# Substitutions in a minibinder against YqjG

The target is the glutathionyl-hydroquinone reductase YqjG from Alphaproteobacteria.

Target sequence: MVYMPKILIGGALHERPVEADGTFRRMPSSYRHEISKSPDAMFPAAKGRYHLYLSKACPWCHGVELVISLKGLQETISITWMDPLSSQDGWVLKKNVAGEVAGAPQVDFLYQVYQYFAPDYTGPITVPLLIDRDRGQIVSTESAEMMRMFNSSFNGLGAMGPELYPDELVQEIDRITDMIQAPIREGVYRAGFASSQQAYCEAVFALFDALEQVEQVLTSRRFLAGEQITEVDLKFYPTLVRFDAVYVTHFKADYKRISDYPALTRYFDEISALPDVTSTIDMPQIREHYFRSHTHINPTGIIPIGPAHSLVGYSRQGGTV

Starting binder sequence: MTDDEALAWMREQGPRMEERHARLRSGEADPLDPSLEPLESIPSPEERAEYDADADAFLDEER

Backbone model:
């Protein structure tokens, strides 16, 4: 029997197979609001107003955290972290003995956070989750939109660092984003969770074909969109962090390692060398999440020793090689 | 298709993928050319939704 992540329907926790008659729809997120510089906006930018629920293990949350780090927003936006070990009821909030966050519920599970802020919510129970503590409302569940709004909306409130979506590069950023999204960022999951040999084969060949294309782009470009780091590099970097240490073994994404790609390796090392990038990596939590939460793939819960190479994307924080 | 048929398909596709990758490395093929023929057809997102339901459920939890 395949165990599926649960969802909320009208605020009630449900197993997906219970809705097997096609009632589970791939709904776009129902929360796609934006934080705005305008003081008249529904969600105006303000220090200390907005709260995120994130996981160190989640590669999409990692992209959001990278924007927060590079823009200097660590004191502007507060964060509740998930436990790396997921449950049958989904994400579990890390227990925090330092106290509670004002305007946030004292609950154990992420689905209860959704129930608190949106009592009638229907949809998946995901991280990242962005909350407005002043309104007591969900702002957004979309990681890419969070990255974009954090890049721009807090600049008048002391945010620093590079422009991650510069006007002259928008078209190229969007093109490269489309090139990596389905076959690479999602493709590792489609390979690893495949329920048939055919599904695995299709995903893994698309994945490594796209990786070879990206490798060749990076032989002539410093970053994906050219000479400067942009949001698409921050979307891709979390996949590279996890690839050799997790995806090769856990998802059977094993045709090549990132370390077998010279341009991807140079690119990864260059981003890792930027200030405050490797401090966002918690490889012990990442490995615990994948190897111990995905019991369909790894029922023994054994965490492998990892690749012998230097793990150039490891910060060496908690990892030994 | 059966698992044995998928494995046979995989063995056939490997050399085709390597030939395509050689063209990319040599510059004969441009990785940014939108007309670059895919190694294998990737289903549209709508077709993929049912095909990849298990994977997408875990993707939903992660993203």
């Amino acid at each position: 029997m395949v165990y599926m992540p649960k969802i909320l329907i009208g605020g009630a926790l449900h197993e997906r197979p219970v809705e097997a008659d096609g009632t589970f729809r791939r709904m776009p997120s129902s929360y796609r609001h934006e934080i705005s510089k305008s003081p008249d906006a529904m969600f105006p930018a303000a220090k200390g107003r907005y709260h995120l629920y994130l996981s160190k293990a989640c590669p999409w949350c990692h992209g959001v955290e990278l924007v927060i780090s590079l823009k200097g927003l660590q004191e502007t936006i507060s964060i509740t972290w998930m436990d790396p070990l997921s449950s049958q009821d989904g994400w579990v909030l890390k227990k925090n003995v330092a106290g509670e966050v004002a305007g946030a519920p004292q609950v154990d599970f992420l689905y209860q956070v959704y129930q608190y802020f949106a009592p009638d919510y229907t949809g998946p129970i995901t991280v990242p989750l962005l909350i407005d503590r002043d309104r007591g409302q969900i702002v957004s569940t979309e990681s890419a939109e969070m990255m974009r709004m954090f890049n721009s909306s807090f600049n008048g409130l002391g945010a620093m660092g590079p422009e991650l979506y510069p006007d002259e590069l928008v078209q190229e950023i969007d093109r490269i984003t489309d090139m990596i999204q389905a076959p690479i960022r999602e493709g590792v999951y489609r390979a690893g969770f495949a329920s048939s040999q055919q599904a695995y084969c299709e995903a893994v060949f698309a994945l490594f074909d796209a990786l070879e294309q990206v490798e060749q782009v990076l032989t002539s470009r410093r970053f994906l969109a050219g000479e400067q780091i942009t949001e698409v590099d921050l979307k891709f970097y979390p996949t590279l962090v996890r690839f050799d240490a997790v995806y090769v073994t856990h998802f059977k994404a094993d045709y090549k390692r990132i370390s077998d790609y010279p341009a991807l390796t140079r690119y990864f090392d260059e981003i890792s060398a930027l200030p405050d990038v490797t401090s966002t990596i918690d490889m012990p939590q990442i490995r615990e999440h994948y190897f111990r939460s995905h019991t369909h793939i790894n029922p023994t819960g054994i965490i492998p020793i990892g690749p012998a190479h230097s793990l150039v994307g490891y910060s060496r924080q908690g990892g030994t090689v | 298709m059966t698992d044995d048929e998928a494995l046979a398909w995989m063995r056939e596709q490997g050399p085709r993928m390597e030939e395509r990758h050689a063209r990319l490395r040599s510059g004969e093929a441009d990785p940014l050319d939108p007309s670059l023929e895919p190694l294998e057809s990737i289903p549209s997102p709508e077709e993929r939704a049912e095909y990849d339901a298990d994977a997408d459920a875990f993707l939903d939890e992660e993203r």

All structures here are modeled, and every effect on binding is a prediction drawn from them rather than a measurement.

## The binder's loop and C-terminal tail

The first variant combines Leu36Thr and Glu62Leu. Binder Leu36 grazes target Gln213, while Glu62 lies against target Trp60 and Tyr189 and hydrogen-bonds to Tyr189, His289 and His294. The pair is predicted to be neutral, so the starting design remains the parent. Thr36 makes no lasting contact and Leu62 keeps only the Tyr189 packing, suggesting that those hydrogen bonds contribute little here.

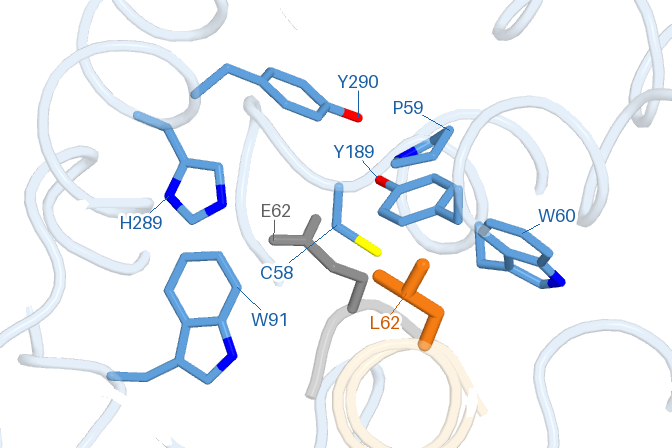
Glu62Leu near target Trp60, Tyr189 and His289, with the old side chain gray, the new one orange and target residues blue. The close-ups each come from a single predicted structure, whose polar contacts are dashed; the text counts only contacts that most of the models share.

Glu62Asp and Arg63Asp alter the same glutamate and its neighbor, which touches target Trp60 and forms a salt bridge with Glu186. This variant scores level with the parent and is set aside. Asp62 retains target Trp60 and Tyr189, while Asp63 gains a hydrogen bond to target Ser143 but approaches the like-charged Glu142. Gains and losses may cancel.

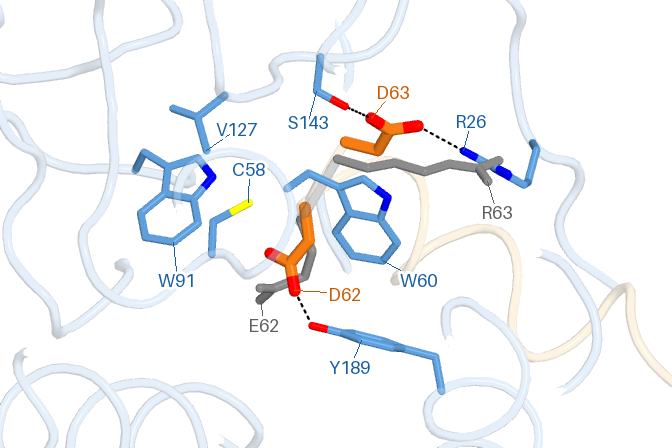
Glu62Asp and Arg63Asp with target Trp60, Ser143 and Tyr189.

## Contacts along the helices

Gln13Leu replaces a residue resting on target Phe205, and Asp56Ser one that pairs with target Arg190. The computed result is essentially unchanged, and neither is kept. Leu13 still meets Phe205, whereas Ser56 has no persistent partner, so the salt bridge appears dispensable in this combination.

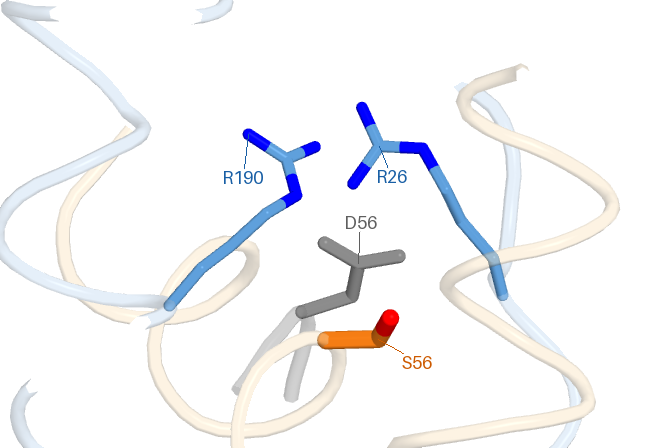
Asp56Ser with target Arg26 and Arg190.

Next come Glu18Asp and Arg25Glu. Binder Glu18 hydrogen-bonds to target Tyr255; Arg25 pairs with target Glu212, touches Gln216 and lies near Lys256. Together the substitutions are computed to be unfavorable. Asp18 scarcely reaches Tyr255, and Glu25 places a negative charge beside Glu212. Either the shortening or the repulsion could be responsible.

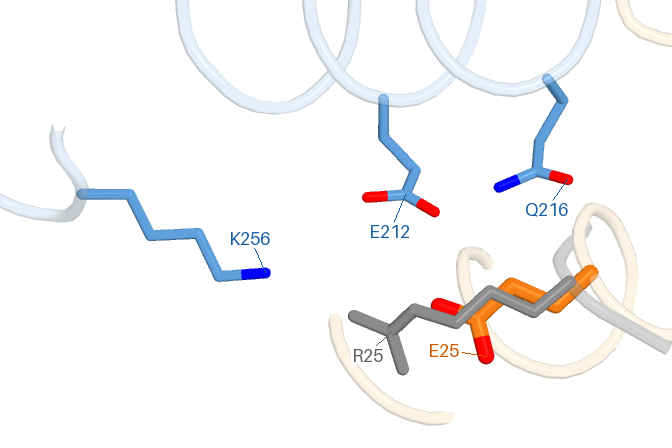
Arg25Glu with target Glu212, Gln216 and Lys256.

Leu24Glu changes a first-helix residue that leans on target Gln213. It is predicted to be strongly deleterious. The model cannot place this binder reliably, so its contacts are unknown. A new charge near target Glu212, or disturbed packing within the binder, is a possible cause.

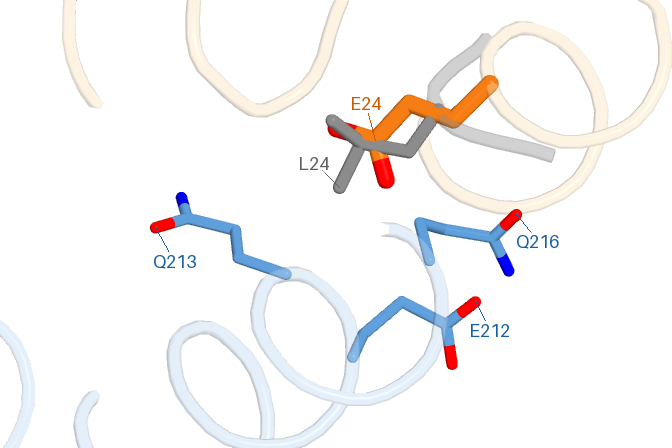
Leu24Glu with target Glu212, Gln213 and Gln216.

## The second helix and its flanking loops

Tyr51Phe removes the hydroxyl from a ring that contacts target Ala199. The effect is predicted to be neutral, and the parent is retained. Phe51 only brushes target Gln198, implying that the original contact matters little in this parent.

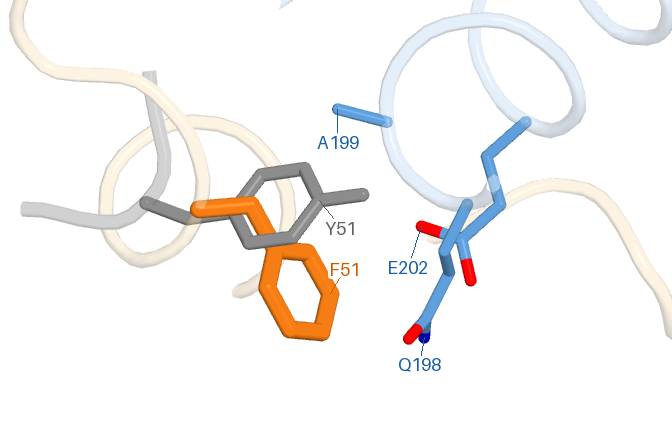
Tyr51Phe with target Gln198, Ala199 and Glu202.

Asp54Val replaces a carboxylate lying against target Met4. It is computed to be favorable and becomes the parent. Val54 contacts target Val2 and Phe193 as well as Met4, and this nonpolar patch probably suits a small hydrocarbon side chain better than a charge that prefers water.

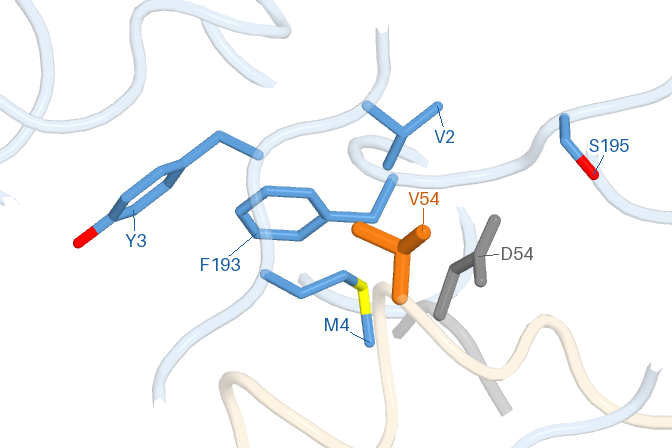
Asp54Val with target Val2, Met4 and Phe193.

Ile42Val is then paired with Glu62Leu. In the current parent, Ile42 touches target Gln198 and Glu202; Glu62 sits among target Cys58, Trp60, Trp91 and Tyr189, hydrogen-bonding to Tyr189 and His289. The variant scores below the parent. Val42 hardly reaches Glu202, and Leu62 loses those hydrogen bonds and the Trp91 contact, though its backbone bonds to target Arg26. Since Glu62Leu appeared earlier in a neutral pair, the shortened residue 42 is a plausible cause, but neither substitution is isolated.

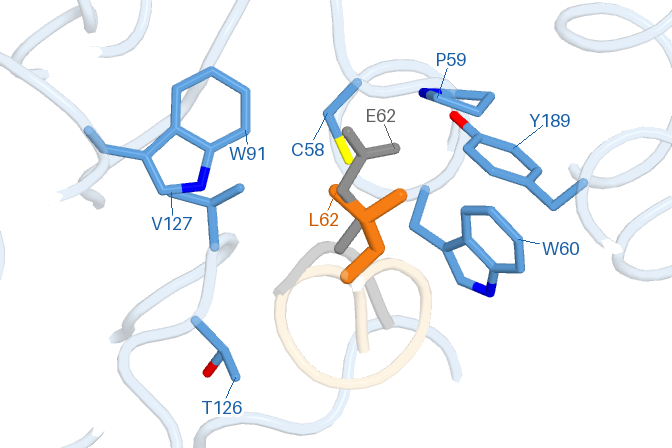
Glu62Leu with target Cys58, Trp60, Trp91 and Tyr189.

Val54Glu puts an acid in place of the valine that meets target Val2, Met4 and Phe193. It is inferior by the score. Glu54 retains only Met4, as the original aspartate did, supporting the inference that this patch disfavors a carboxylate.

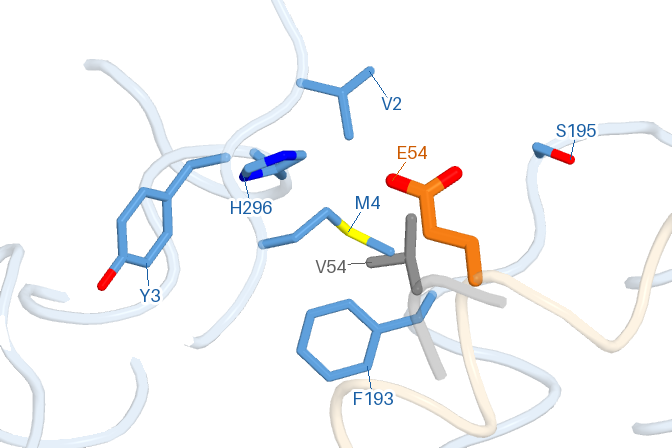
Val54Glu with target Val2, Met4 and Phe193.

## The first helix and connecting loop

Glu18Asp, now alone, shortens a side chain that both packs against and hydrogen-bonds to target Tyr255. The substitution is predicted to be deleterious. Asp18 keeps the bond but not the packing, and binder Met17 loses target Phe208 and Asp209. Glutamate's extra methylene may allow the bond while keeping the helix well seated.

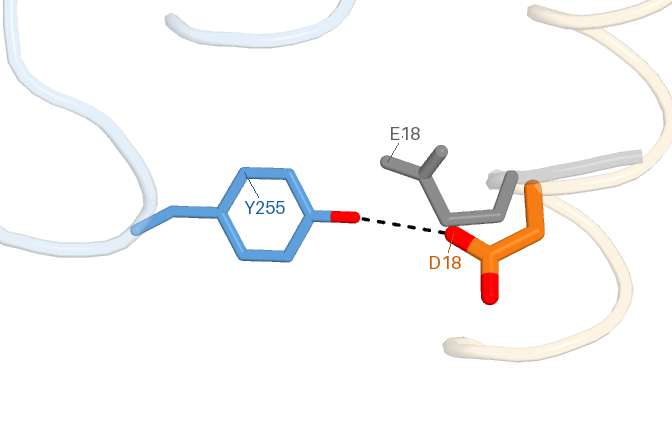
Glu18Asp with target Tyr255.

Ser41Gly and Pro43Leu fall in the connecting loop, where Ser41 has no consistent target partner and Pro43 just reaches target Gln198. The variant scores above the parent and replaces it, with Val54 carried along. Gly41 skims target Glu202, Leu43 lies against Gln198 and Glu202, and the backbones of binder residues 42 and 43 hydrogen-bond to Glu202. Removing proline frees a backbone NH, and glycine may help the loop adjust, but their contributions cannot be separated.

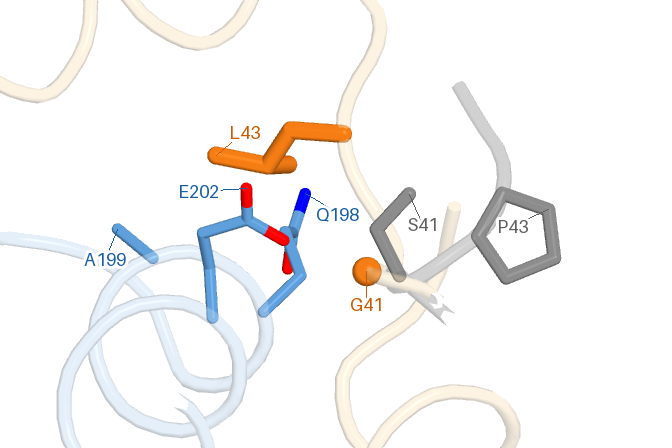
Pro43Leu and Ser41Gly with target Gln198, Ala199 and Glu202, the old binder laid onto the new pose.

## Packing sites across the interface

Leu32Phe and Val54Leu enlarge two nonpolar residues. Leu32 contacts target Arg175 and Val217, with a backbone bond to Arg175, and Val54 now touches target Val2 and Phe193. The combination is computed to be unfavorable. Phe32 adds target Ile176, Met179 and Arg221 but loses the backbone bond; Leu54 adds target Met4 and His296, while binder Ala55 loses Phe193. Extra bulk at either site may displace neighboring contacts.

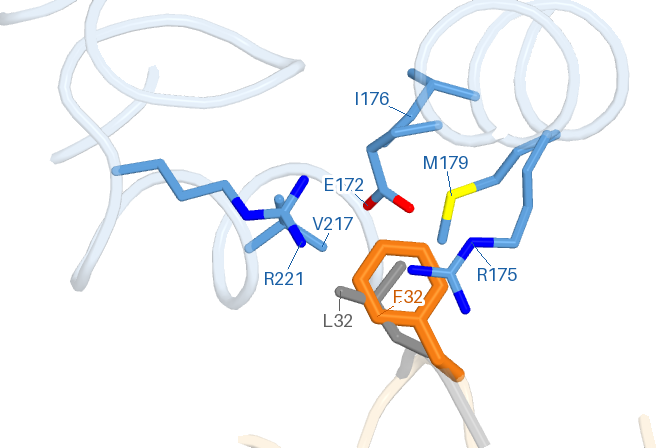
Leu32Phe with target Arg175, Ile176, Met179, Val217 and Arg221.

Trp9Arg and Phe58Tyr alter two aromatics: Trp9 covers target Cys201 and Phe205, and Phe58 nestles among target Tyr3, Pro5, Phe193 and His294. By the score, this variant is inferior. Arg9 holds no stable contact, whereas Tyr58 keeps its partners and adds target His296. Losing the tryptophan's nonpolar surface is the likelier cause, although a cost from the new hydroxyl is not excluded.

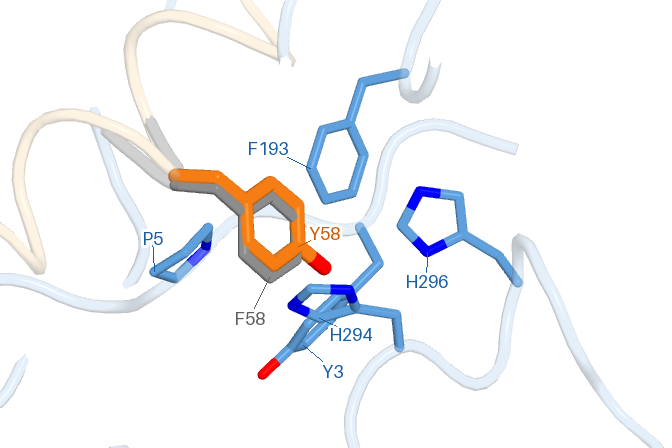
Phe58Tyr with target Tyr3, Pro5, Phe193, His294 and His296.

Ala6Pro changes a first-helix residue beside target Gln197 and Gln198. The prediction is that it is deleterious. Pro6 keeps both contacts, but binder Asp3 loses Gln197 and binder Tyr51 loses Gln198. Proline cannot donate a helical hydrogen bond and may distort this end of the helix.

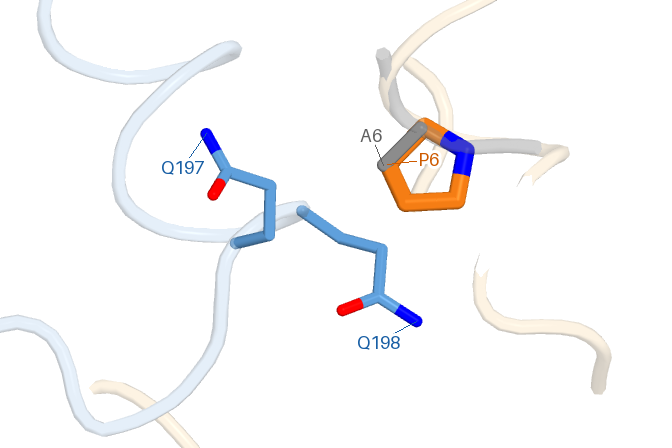
Ala6Pro with target Gln197 and Gln198.

Met17Leu replaces a side chain spanning target Phe205, Phe208, Asp209 and Tyr255. It scores below the parent. Leu17 keeps all but Phe208, which suggests that methionine's longer, flexible chain reaches farther into this aromatic patch. Contacts also shift at the binder's distant C-terminus, with no evident local explanation.

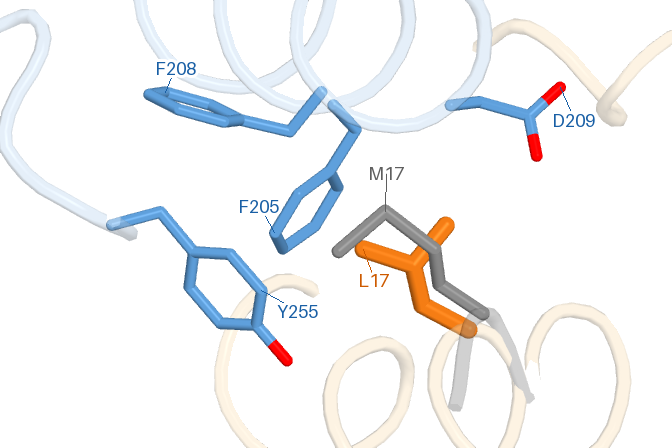
Met17Leu with target Phe205, Phe208, Asp209 and Tyr255.

## The interface as a whole

The best design carries Ser41Gly, Pro43Leu and Asp54Val. It scores far above the starting binder, and its interface is modeled with confidence.

Final binder sequence: MTDDEALAWMREQGPRMEERHARLRSGEADPLDPSLEPLEGILSPEERAEYDAVADAFLDEER

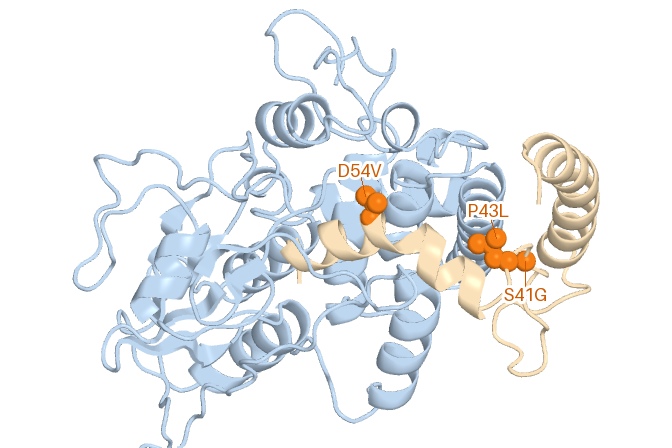
The final complex, with the target pale blue, the binder pale orange and side chains that differ from the start as orange spheres.

The predictions favor a compact nonpolar residue at binder position 54, against target Val2 and Phe193, and a Gly41–Leu43 loop whose backbone bonds to target Glu202. On the first helix, they favor alanine at 6, the reach of methionine at 17 and glutamate at 18 toward target Phe208 and Tyr255, and leucine at 24. Paired substitutions give weaker support for keeping Trp9 over target Phe205, Arg25 opposite target Glu212, Leu32 against target Val217, Ile42 beside target Glu202 and Phe58 against target Phe193.

The changes to avoid, by the same predictions, are acids at binder positions 24 and 54, proline at 6, and shorter side chains at 17 and 18. Positions 13, 36, 51, 56, 62 and 63 appear more tolerant, though only in particular variants of the starting design. Added bulk is not reliably favored, even when it touches more of the target.